# Fitting a minibinder to a YchJ-like domain

How does a small protein cover a surface that mixes greasy side chains with charges and exposed backbone? The YchJ-like middle NTF2-like domain-containing protein from Oxalobacter poses this problem. Its site combines aromatic and aliphatic residues on strands with loops whose polar groups need new partners wherever a binder displaces water.

Target sequence: MSKTEQKACPCGNPSYADCCQPYLEGKARPPDAVSLMRSRYTAYVLENEEYLRLTWAEENRPSGVIIEKKQPTKWIGLKILRDQEHEDRATVEFIASYKVNGRMQKLHEISRFVKEGSEWVYFDGTYF

Starting minibinder, 64 residues: QERAYTRESFVRAVAEFARENPEEFEQFKKDVSESLFTYVNGEPQPVNTMQSFVLFMAFVESLQ

All structures and binding outcomes here are computed predictions, not measurements.

At the start, the binder's third helix sets Met50, Phe53 and Val54 around target Leu107, while binder loops follow target Val65 and Tyr127. Each candidate is made from, and compared with, the best design so far, called the incumbent. Mutations always refer to the binder.

## 1. S62V

Should you expect S62V to boost binding? No, expect a steep decline.

Binder Ser62, in helix 3, only grazes target Arg103. With valine, the binder cannot be placed reliably on the target. Valine is less polar and branches close to the backbone, but so slight a contact does not explain so large a loss.

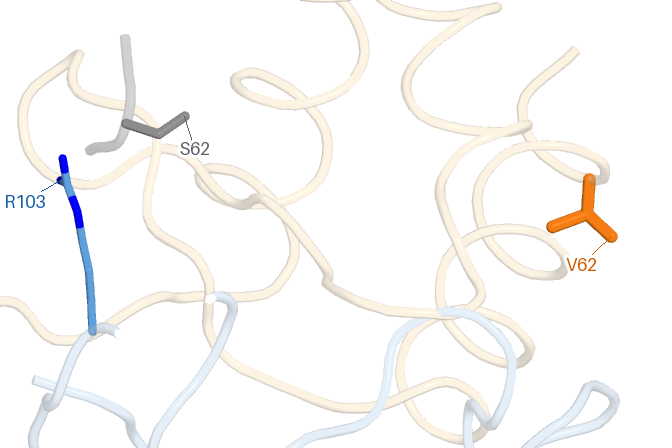
S62V overlaid on the incumbent's pose near target Arg103, with the old side chain gray, the new one orange and target residues blue. Each close-up shows one of several predicted models, with close polar atoms joined by dashes; only those that persist from model to model count as bonds in the text.

## 2. R12E+T49S

Would you keep R12E+T49S or drop it? Keep it; predicted binding improves, and it becomes the incumbent.

Binder Thr49, just before helix 3, rests against target Trp56, Pro62 and Ile66. Serine retains the Trp56 contact, and its backbone hydrogen-bonds to target Tyr127, while binder Glu2 leaves target Phe128. Shedding a methyl group may let the loop settle better. Binder position 12, in helix 1, has no lasting target contact in either form, but the two mutations cannot be credited separately.

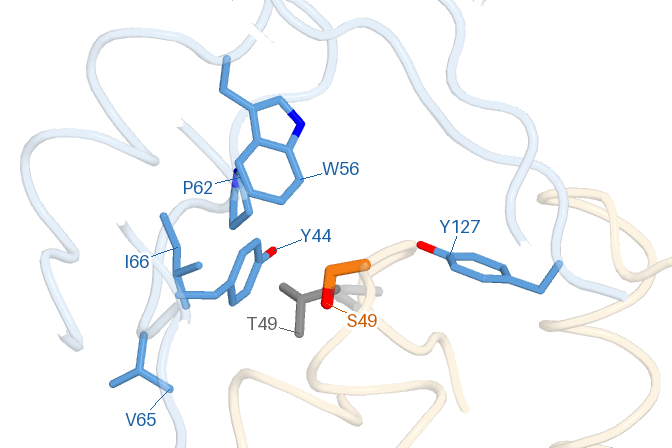
T49S among target Tyr44, Trp56, Pro62, Ile66 and Tyr127.

## 3. V32K+E61Q

Would V32K+E61Q bind more weakly than the incumbent, or more strongly? Much more weakly, according to the prediction.

Binder loop residue Val32 skims target Glu68, Lys70 and Gln71. In helix 3, binder Glu61 forms a salt bridge with target Arg103 and a hydrogen bond with Gln105. The candidate has no dependable bound arrangement. The new lysine might repel Lys70, and neutral glutamine cannot form a salt bridge, so either could contribute.

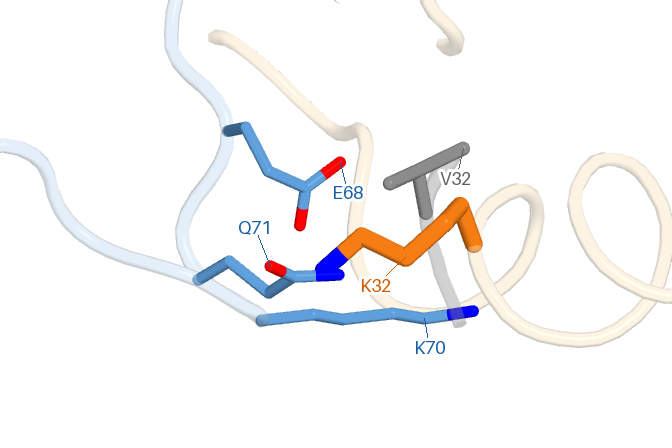
V32K overlaid on the incumbent's pose beside target Glu68, Lys70 and Gln71.

## 4. S33D

Does S33D weaken the interaction with the target? No, the modelled interaction tightens, and the mutation is carried forward.

Binder loop residue Ser33 hydrogen-bonds to target Glu68 through both backbone and side chain. Aspartate keeps the backbone bond and leans against target Val65, while binder Val32 gains contact with target Gln71. An acid near a glutamate is hardly an obvious match, so the benefit may come from how the loop sits.

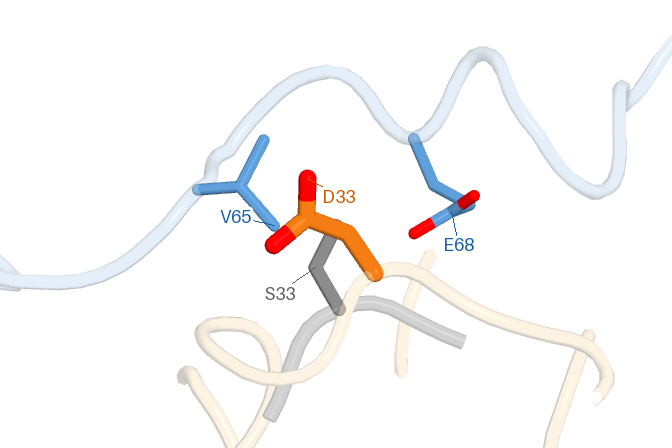
S33D with target Val65 and Glu68.

## 5. R7T+S35I

Is the effect of R7T+S35I on affinity enhancing, neutral or detrimental? It is predicted to be detrimental.

Binder Arg7, in helix 1, hydrogen-bonds to target Asn60, whereas threonine merely brushes target Asp124 and Gly125. Binder loop residue Ser35 bonds to the backbone of target Val65 through its own backbone and its hydroxyl. Isoleucine offers only packing there, and binder Asp33 ends up near the like charge of target Glu68. Lost hydrogen bonding at either position could explain the decline.

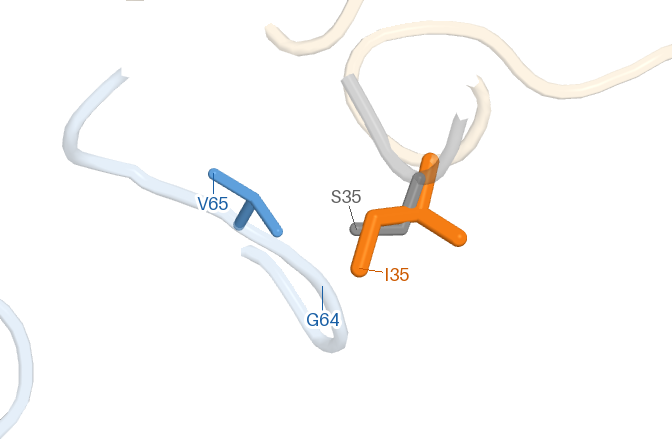
S35I beside target Gly64 and Val65.

## 6. Q51R

Should you expect Q51R to boost binding? No, expect a large decline.

Binder Gln51, in helix 3, hydrogen-bonds to target Thr73 and the backbone of Glu68, and lies against Trp75. Arginine bonds to the backbone of target Ile66 instead, and binder Ser35 loses its backbone pairing with target Val65. The longer side chain probably disturbs a close polar fit, despite carrying the opposite charge to Glu68.

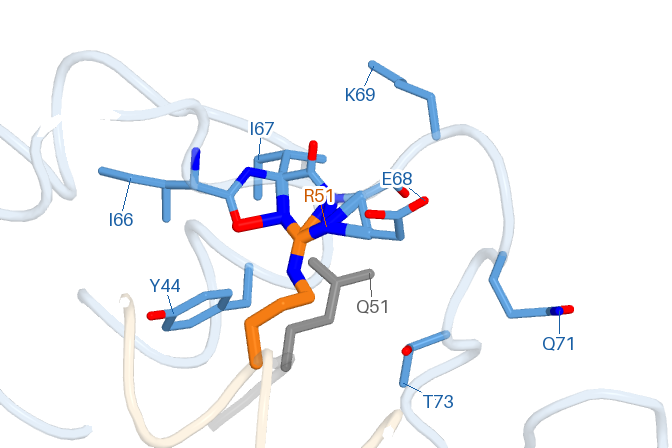
Q51R among target Ile66, Ile67, Glu68 and Thr73.

## 7. V32F+V47K

Would you keep V32F+V47K or drop it? Drop it; predicted binding suffers badly.

In the binder's loops, Val32 touches target Glu68 and Gln71, and Val47 covers target Pro62 and Gly64. Phenylalanine retains only Glu68, while lysine is left just within reach of target Gly125. The binder shifts, losing backbone hydrogen bonds from its Lys30 and Asp33. Either added bulk or a charge on a nonpolar patch could have displaced it.

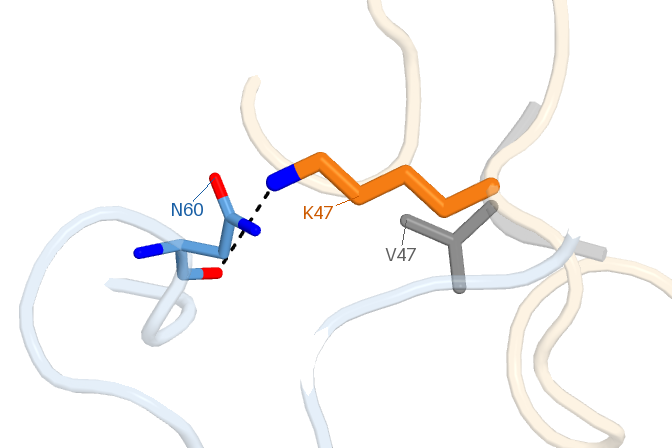
V47K near target Asn60, with the old binder laid onto the new pose.

## 8. R3Y+S35W

Would R3Y+S35W bind more weakly than the incumbent, or more strongly? It is expected to bind far more weakly.

Binder loop position 3 stays at the fringe of target Tyr127 and Phe128. Tryptophan at binder position 35 preserves the backbone pairing with target Val65 but lacks serine's hydroxyl bond. It lies against Val65 while binder Asp33 and Leu36 lose that contact. This suggests crowding, although R3Y may share the blame.

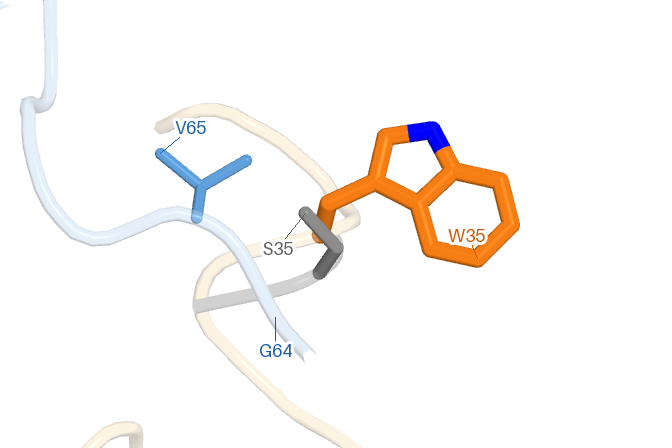
S35W beside target Gly64 and Val65.

## 9. V32T

Does V32T weaken the interaction? Yes, the computed interaction is weaker.

Threonine resembles valine in shape but swaps a methyl for a hydroxyl. Binder residue 32 still meets target Glu68 but leaves Gln71, and the binder's Ser35 side chain loses its bond to target Val65. A compact nonpolar residue here may help position the whole loop.

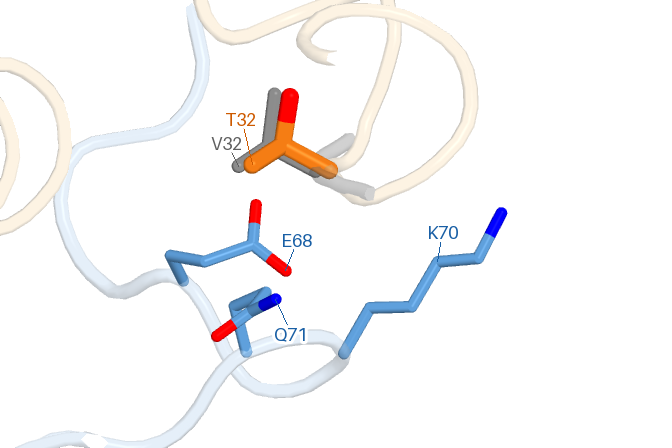
V32T with target Glu68, Lys70 and Gln71.

## 10. T6Y+S49I

Is T6Y+S49I enhancing, neutral or detrimental for affinity? Strongly detrimental, by prediction.

Binder loop residue Thr6 lightly meets target Gly125 and Thr126, while the backbone of binder Ser49 bonds to target Tyr127. No trustworthy complex emerges for the candidate. Isoleucine may be too bulky at position 49, in keeping with candidate 2, but the new tyrosine could also be responsible.

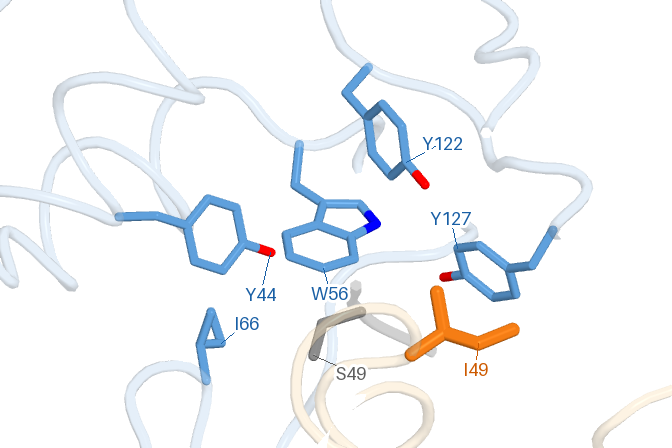
S49I overlaid on the incumbent's pose among target Tyr44, Trp56, Ile66, Tyr122 and Tyr127.

## 11. V11D+N48Y

Should you expect V11D+N48Y to boost binding? Yes, a boost is predicted, and both mutations enter the incumbent.

Binder loop residue Asn48 hydrogen-bonds to target Tyr127. Tyrosine instead spreads over target Gly125 and Tyr127 and bonds to the Gly125 backbone, plausibly benefiting from a broad ring with a polar tip. Among other adjustments, binder Met50 trades target Phe94 for Tyr127. Binder position 11, in helix 1, makes no persistent contact either way, though this pair alone cannot assign credit.

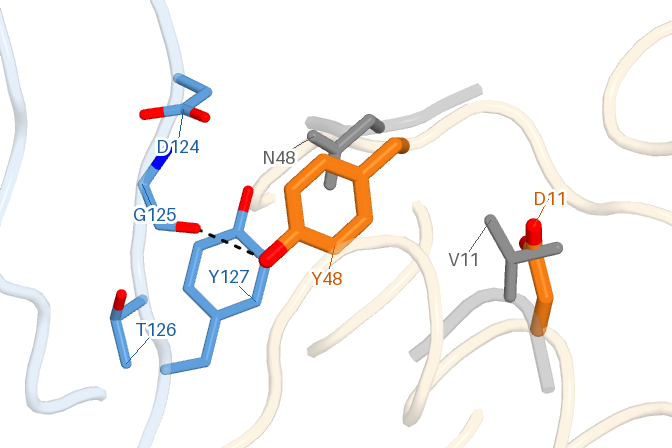
N48Y and V11D, with target Asp124, Gly125, Thr126 and Tyr127.

## 12. Y5F

Would you keep Y5F or drop it? Either way; predicted binding hardly shifts, and the incumbent stays.

At this binder loop position, both residues pair backbone to backbone with target Tyr127 and rest against it. The hydroxyl of binder Tyr5 therefore appears dispensable.

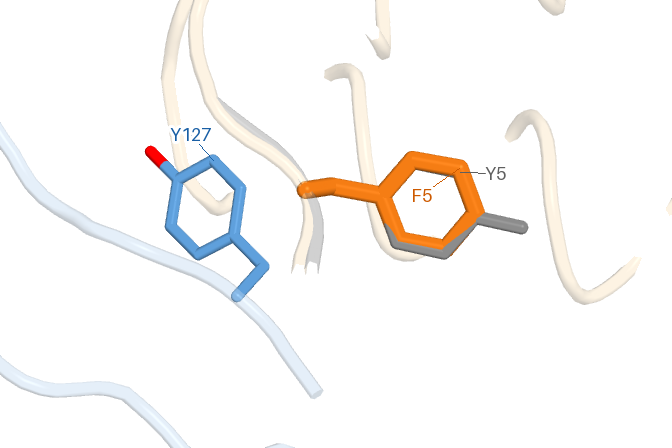
Y5F against target Tyr127.

## 13. E61D

Would E61D bind more weakly than the incumbent, or more strongly? Probably neither; the predictions are roughly equal, so glutamate remains.

In this incumbent, binder Glu61 has only glancing contact with target Arg103 and Gln105. The shorter aspartate keeps the charge and hydrogen-bonds to Gln105. A bond at the rim may add little because water competes for the same groups.

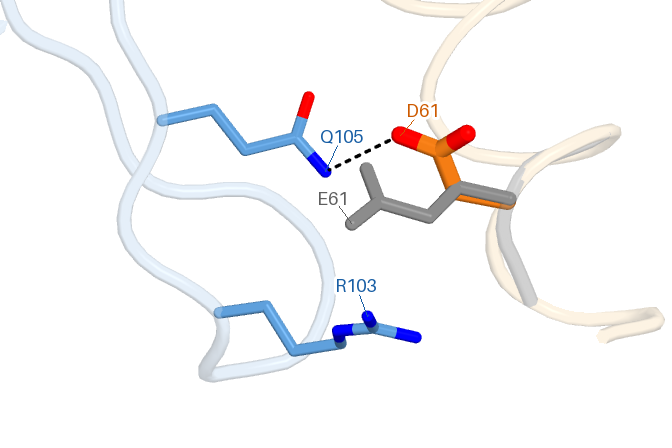
E61D near target Arg103 and Gln105.

## 14. S49D

Does S49D weaken the interaction? Yes, it is predicted to.

Aspartate keeps contact with target Trp56 and gains a hydrogen bond to target Tyr44, but the backbone bond to Tyr127 disappears. Binder Gln51 also exchanges its bond to target Thr73 for one to the Ile66 backbone. Placing a charge among aromatic rings may cost more than the new bonds repay.

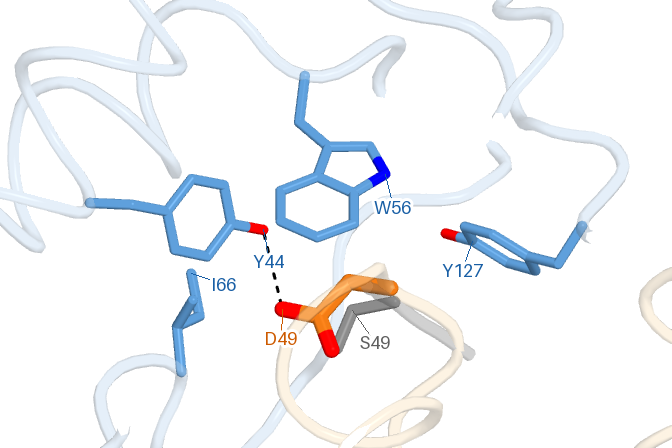
S49D among target Tyr44, Trp56, Ile66 and Tyr127.

## 15. Y48N

Is Y48N enhancing, neutral or detrimental? Detrimental to predicted affinity.

Restoring asparagine recovers its hydrogen bond to target Tyr127 but gives up the ring's packing and the bond to target Gly125. Binder Met50 also withdraws from Tyr127. Because binder Asp11 stays in place, this reversal isolates position 48 and supports tyrosine as a contributor to candidate 11's gain.

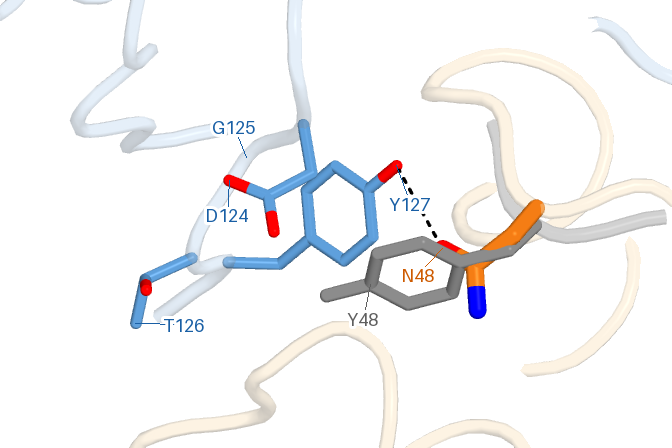
Y48N beside target Asp124, Gly125, Thr126 and Tyr127.

## 16. D31K

Should you expect D31K to boost binding? No, expect essentially no change; the incumbent stands.

Binder Asp31, in helix 2, hovers near target Lys70 and Gln71. Lysine is similarly peripheral, adding only a faint approach to target Glu68. The side chain is probably too loosely engaged for its charge to matter.

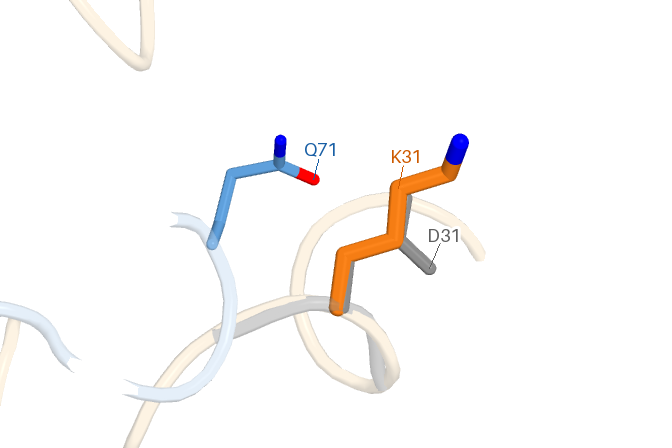
D31K near target Gln71.

## 17. Y48L+A58S

Would you keep Y48L+A58S or drop it? Drop it; modelled binding suffers.

Leucine at binder position 48 still touches target Tyr127 but loses both packing and hydrogen bonding with Gly125. In helix 3, binder Ser58 meets target Val100 as alanine does, though it brings a hydroxyl to a nonpolar neighbor. Losing tyrosine is a plausible cause given candidate 15, but A58S may contribute.

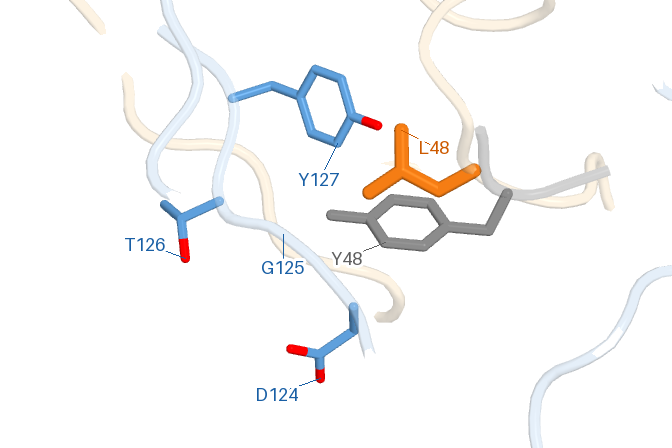
Y48L beside target Asp124, Gly125, Thr126 and Tyr127.

## 18. F53L+L55R

Would F53L+L55R bind more weakly than the incumbent, or more strongly? Far more weakly, the prediction says.

Both mutations lie in helix 3. Binder Phe53 spans target Leu107 and Tyr127, whereas leucine reaches only Tyr127. Binder Leu55 touches target Glu68, Gln71 and Val100; arginine adds hydrogen bonds to Gln71 but abandons Val100. The polar gains apparently fail to offset lost hydrophobic coverage, though each mutation's share is unknown.

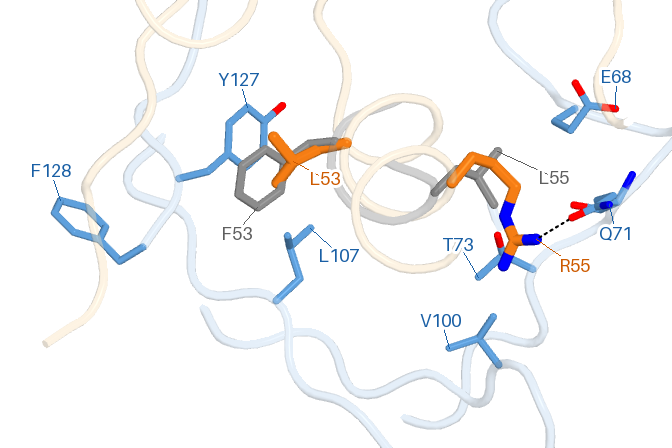
L55R and F53L with target Glu68, Gln71, Val100, Leu107 and Tyr127.

## What this target wants from a binder

The best design overall is candidate 11, which carries V11D+R12E+S33D+N48Y+T49S. It is predicted to bind far better than the starting design, and its interface is modelled with confidence.

Final sequence: QERAYTRESFDEAVAEFARENPEEFEQFKKDVDESLFTYVNGEPQPVYSMQSFVLFMAFVESLQ

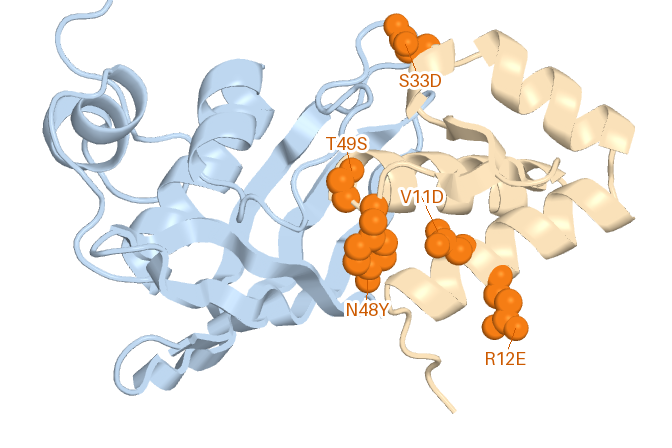
The final complex, with the target pale blue, the binder pale orange and side chains that differ from the start as orange spheres.

The predictions favor a hydrophobic face on binder helix 3, where Met50, Phe53, Val54, Leu55 and Ala58 together cover target Trp75, Tyr98, Val100, Leu107 and Tyr127. Support for Met50 and Val54 comes from contacts alone, since neither is varied. Alongside them, glutamine at position 51 suits the target's Glu68 backbone and Thr73 much better than arginine does.

In the binder's loops, the predictions favor tyrosine at 48, compact nonpolar valine at 32 and aspartate at 33, each backed by a single mutation. Small, uncharged serine fares best among the residues tried at 49. Serine at 35 and valine at 47 also look worth preserving, though that evidence comes from paired mutations. Binder Y5F, D31K and E61D are tolerated, while Asp11 and Glu12 have no demonstrated benefit of their own.

The predictions argue against adding bulk where the binder's loops follow the target's backbone, placing a charge at 49, putting valine at 62, or trading hydrophobic coverage on helix 3 for extra hydrogen bonds.